Client: A phenylalanine sits on one of the target's helices, with several arginines close by. What protein is this, and what is the binder?

Consultant: The target is the carrier domain of the nonribosomal peptide synthase roqA from Penicillium rubens, and the site is mostly helical. The binder is a nanobody, numbered sequentially along its chain. All structures and outcomes here are computed, and none comes from experiment.

Client: The target sequence is: KPTTEQERFVRASFATALSLNEEAIGMDDSFFALGGDSITAMRVLTLCRRRNMAISMQEFLSKNTVTLFCKHVILIQ

The starting nanobody is: QVQLVESGGGLVQVGGSLRLSCVVSGSVFSLGFIGWYRQAPGKRREMVADITSGGDTFYAGSVKGRFTISRDNAKKTSYLQMNNVKPEDTGVYYCRLDALGDYWGQGTQVTVSS

D98, in the binder's CDR3, forms salt bridges with the target's R43 and R50, makes a backbone hydrogen bond to R43 and rests against L47. Does D98L weaken the hold?

Consultant: Yes, the predicted hold is weaker, and no reliable pose emerges. Leucine could suit L47, but it cannot pair with arginines, which probably matters more. The starting design remains the baseline.

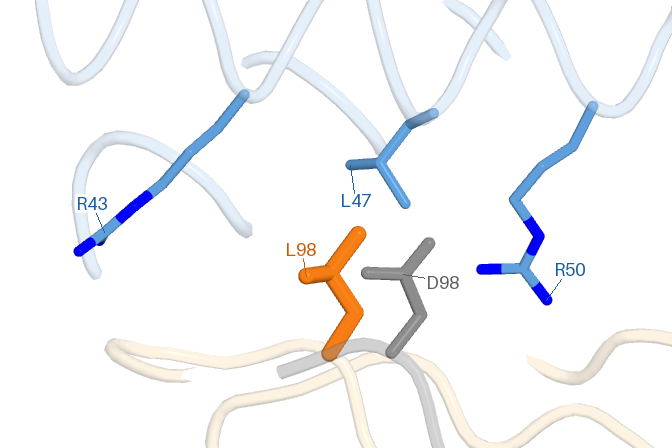
D98L beside the target's R43, L47 and R50, with the old side chain gray, the new one orange and target residues blue. Throughout, dashed lines are the polar contacts of just the one model drawn; the discussion ignores those that don't recur across predictions.

Client: The binder's R96, also in CDR3, lies against the target's R50, positive beside positive. Does R96Y bind more or less avidly?

Consultant: Less avidly, by prediction, and its placement is uncertain. Removing a like charge sounds helpful, but the arginine may have a structural role that tyrosine cannot fill.

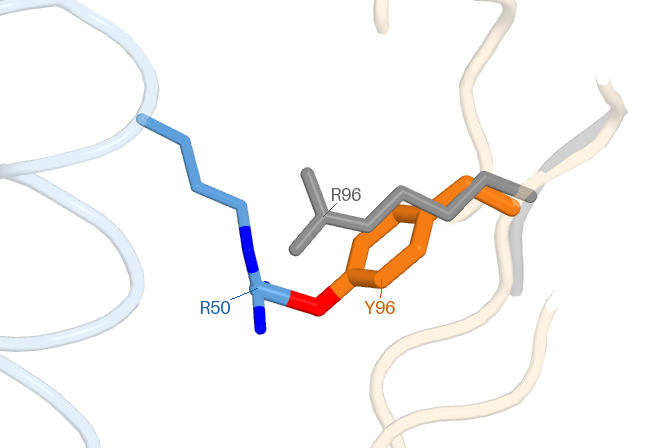
R96Y near the target's R50.

Client: D56, in CDR2, forms a salt bridge with the target's R8 but sits close to its acidic E22. Does D56S gain or lose affinity?

Consultant: It gains predicted affinity. Serine gives up the salt bridge and hydrogen bonds to E22. Turning a repulsion into a hydrogen bond seems worth that price, and D56S joins the baseline.

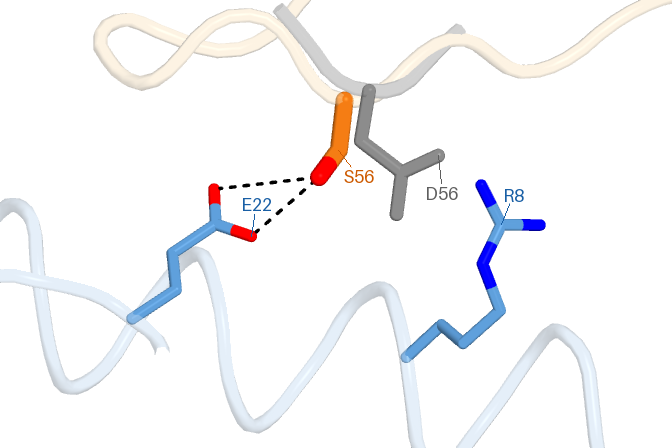
D56S with the target's R8 and E22.

Client: I34, in CDR1, only grazes the target's R50. With I34L, is binding tightened or loosened?

Consultant: Seemingly neither, in the model. Leucine makes no lasting target contact, and the binder's L31 loses a backbone hydrogen bond to the target's R43. The position looks peripheral, and the baseline keeps I34.

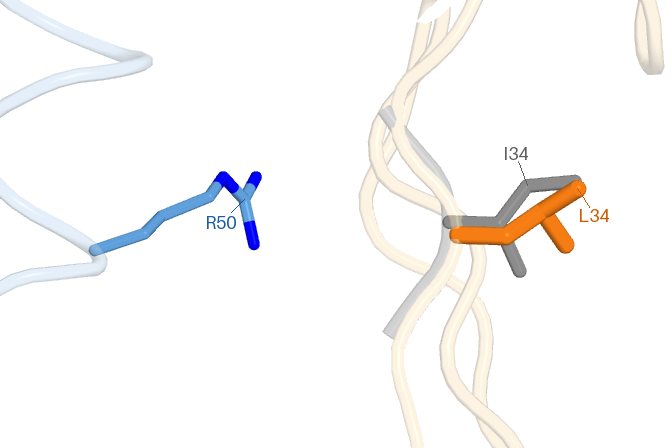
I34L near the target's R50.

Client: F58, in CDR2, now rests against the target's R8, F9 and R51. How would a version differing only by F58L compare?

Consultant: Its expected affinity is higher. Leucine touches only F9, and the pose shifts. The binder's L31 moves its backbone hydrogen bond from R43 to T16, its F33 trades T16 and R50 for R51, and its D50 meets F9. A smaller hydrophobic side chain may let the whole face settle better. F58L is carried forward.

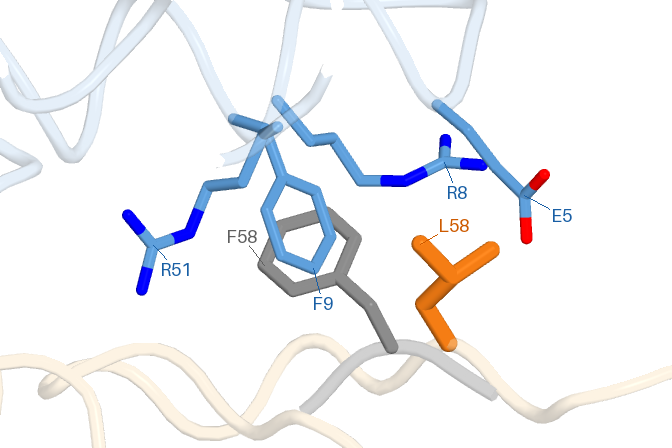
F58L with the target's E5, R8, F9 and R51.

Client: F33, in CDR1, sits among the target's F9, A12, S13, L47 and R51. Is F33Q likely to harm binding?

Consultant: Yes, the predicted harm is large. Glutamine hydrogen bonds to R51 but loses the ring's packing. Elsewhere, the binder's D102 gains a salt bridge with R43 and stops packing against R50. Polar contacts apparently cannot make up for leaving this largely nonpolar patch uncovered.

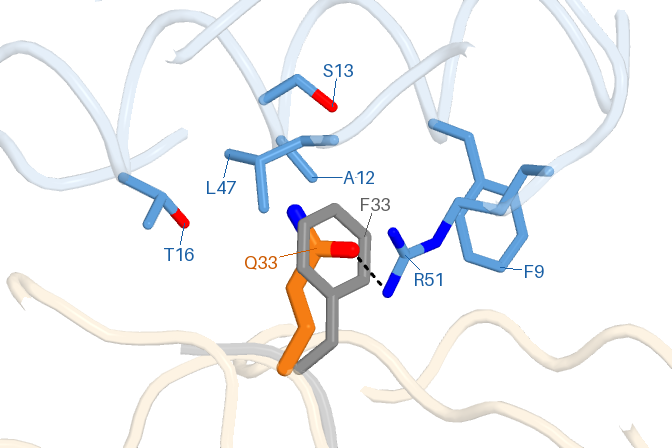
F33Q with the target's F9, A12, S13, T16, L47 and R51.

Client: In the current baseline, the binder's D98 lies against the target's L47 and R50 and forms salt bridges with R50 and R51. Does D98E reduce the hold?

Consultant: No, the modelled hold becomes firmer. Glutamate keeps both salt bridges and the L47 contact, though it no longer packs against R50. The binder's L100 reaches A17, and its D102 exchanges packing on R50 for a salt bridge with R43. The extra length plausibly lets CDR3 sit better without giving up the charge. The baseline is now D56S/F58L/D98E.

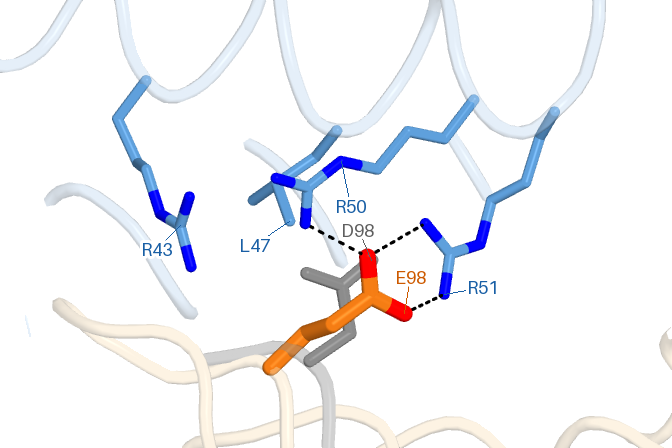
D98E with the target's R43, L47, R50 and R51.

Client: A99, in CDR3, makes a backbone hydrogen bond to the target's R43. Is A99F more or less avid?

Consultant: Far less avid, according to the prediction, with no dependable pose. A backbone bond needs a close approach, and a bulky ring may prevent it.

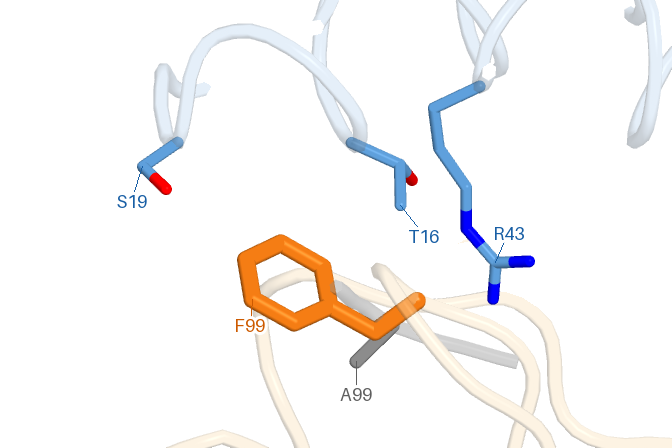
A99F laid onto the earlier design's pose, with the target's T16, S19 and R43.

Client: The binder's F33 still touches the target's F9, A12, S13, L47 and R51. Does F33R gain affinity or lose it?

Consultant: It is predicted to lose a great deal, and the model cannot place it with confidence. Arginine would bring a charge onto the nonpolar patch, next to the positive R51, so both features likely count against it.

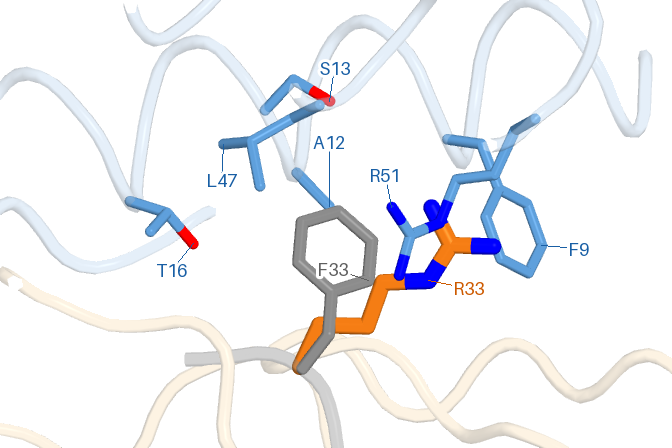
F33R laid onto the earlier design's pose, with the target's F9, A12, S13, T16, L47 and R51.

Client: The binder's R96 remains near the target's like-charged R50. Does R96K tighten or loosen binding?

Consultant: It loosens computed binding sharply. Lysine sits near R50 just as arginine does, so the contacts don't explain the drop. Since tyrosine also fares worse, arginine's particular shape or hydrogen bonding may support the loop.

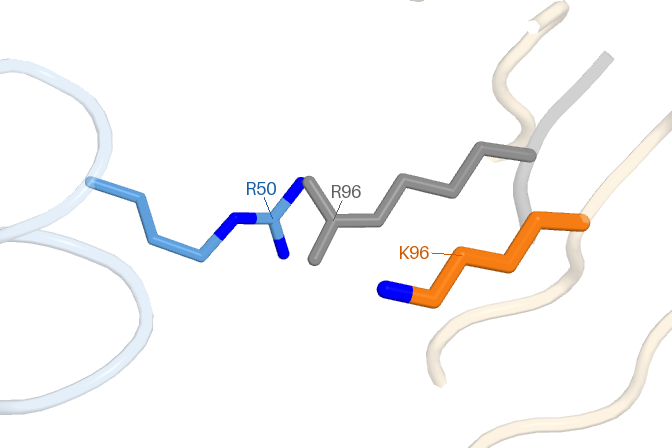
R96K near the target's R50.

Client: The binder's D50, in CDR2, forms a salt bridge with the target's R51. Imagine the baseline with only D50I changed. How does it compare?

Consultant: Its expected affinity is much lower. Isoleucine leans on the target's R50, and the salt bridge is gone. Nonpolar contact seems a poor substitute for an acid facing these arginines.

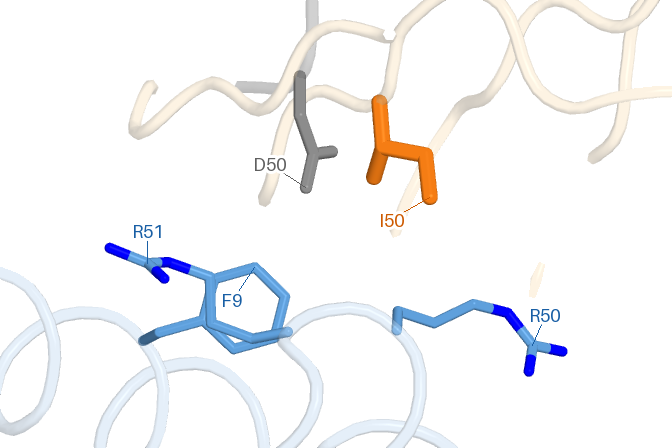
D50I with the target's F9, R50 and R51.

Client: The binder's L58 rests on the target's F9. Is L58R likely to be harmful?

Consultant: Yes, very harmful in the prediction, and no convincing pose appears. It presumably spoils a hydrophobic contact while adding positive charge to face an already positive site.

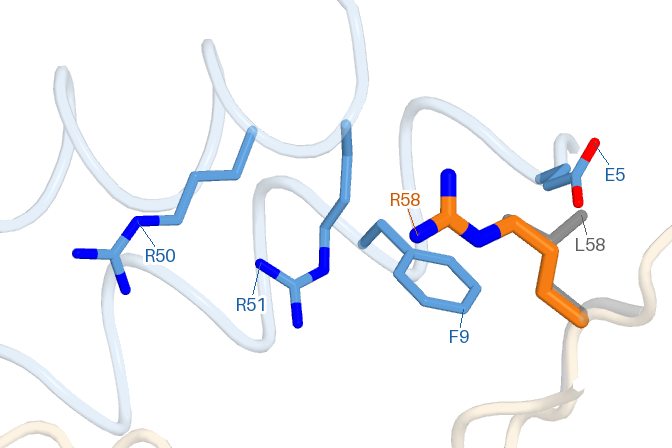
L58R laid onto the earlier design's pose, with the target's E5, F9, R50 and R51.

Client: The binder's E98 touches the target's L47 and pairs with R50 and R51. Does E98G weaken the hold?

Consultant: Yes, the predicted hold is much weaker, with no trustworthy pose. Glycine removes both charge and packing, and may make the loop floppier. Together with the leucine design, this suggests the position needs an acid.

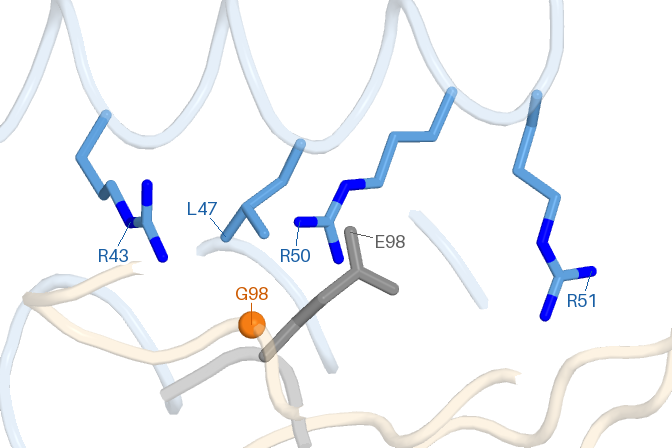
E98G with the target's R43, L47, R50 and R51.

Client: D102, in CDR3, forms salt bridges with the target's R43 and R50. Does D102N bind more or less avidly?

Consultant: Much less avidly, as modelled, and its position on the target is unresolved. Asparagine is nearly the same size as aspartate but neutral, which points to the charge as the important feature.

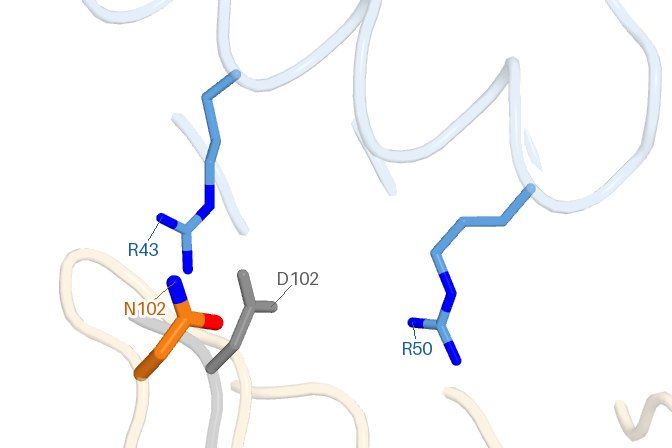
D102N with the target's R43 and R50.

Client: What about L58N, replacing the binder's leucine against the target's F9? Is affinity gained or lost?

Consultant: Predicted affinity falls steeply, and no pose is well supported. Asparagine is close to leucine in size but polar, so a compact side chain alone is apparently not enough beside F9.

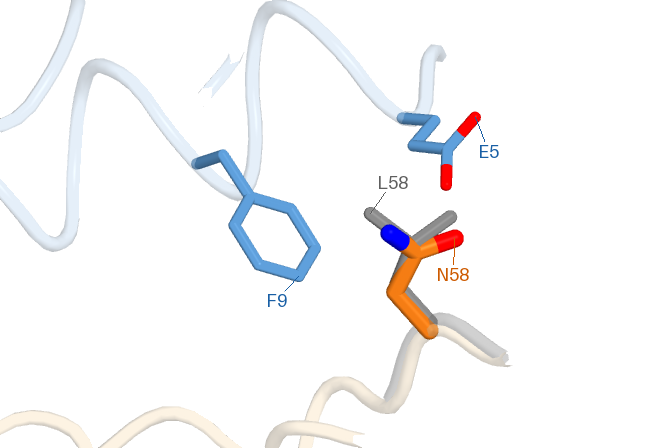
L58N laid onto the earlier design's pose, with the target's E5 and F9.

Client: F33H changes the binder's ring that lies among the target's F9, A12, S13, L47 and R51. Is binding tightened or loosened?

Consultant: Greatly loosened, by the look of the prediction, again without a reliable pose. Histidine is aromatic, but smaller and more polar. As with glutamine and arginine, the likely problem is the loss of a broad hydrophobic surface.

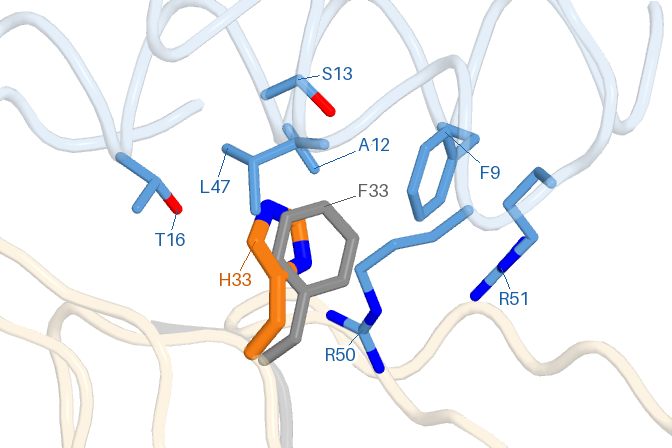
F33H with the target's F9, A12, S13, T16, L47, R50 and R51.

Client: Which design comes out best overall?

Consultant: D56S/F58L/D98E. It is predicted to bind far better than the starting nanobody, and its interface is modelled with confidence.

Its sequence is: QVQLVESGGGLVQVGGSLRLSCVVSGSVFSLGFIGWYRQAPGKRREMVADITSGGSTLYAGSVKGRFTISRDNAKKTSYLQMNNVKPEDTGVYYCRLEALGDYWGQGTQVTVSS

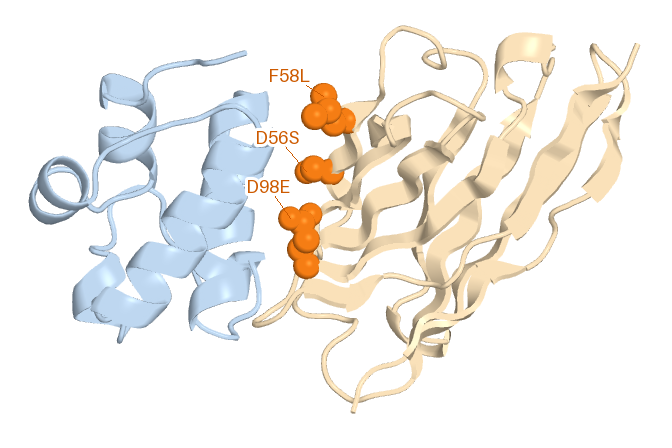
The whole final complex, with the target pale blue, the binder pale orange and the side chains that differ from the start as orange spheres.

Client: So what does this target want from a binder?

Consultant: The predictions favor hydrophobic cover for the target's F9, with acids facing its arginines. On the binder, that means phenylalanine at 33, spanning F9, A12 and L47, and leucine at 58, which does better than the larger phenylalanine.

The binder's D50, E98 and D102 pair with the target's R43, R50 and R51, and glutamate is preferred to aspartate at 98. Near the target's E22, the predictions favor neutral hydrogen bonding, supplied by the binder's T52, S53 and G54 backbone, with serine rather than aspartate at 56. They also favor keeping R96, and a small alanine at 99, where the CDR3 backbone meets the target's R43.

On the same computed evidence, avoid polar or charged side chains at binder positions 33 and 58, bulk at 99, and any loss of negative charge at 50, 98 or 102.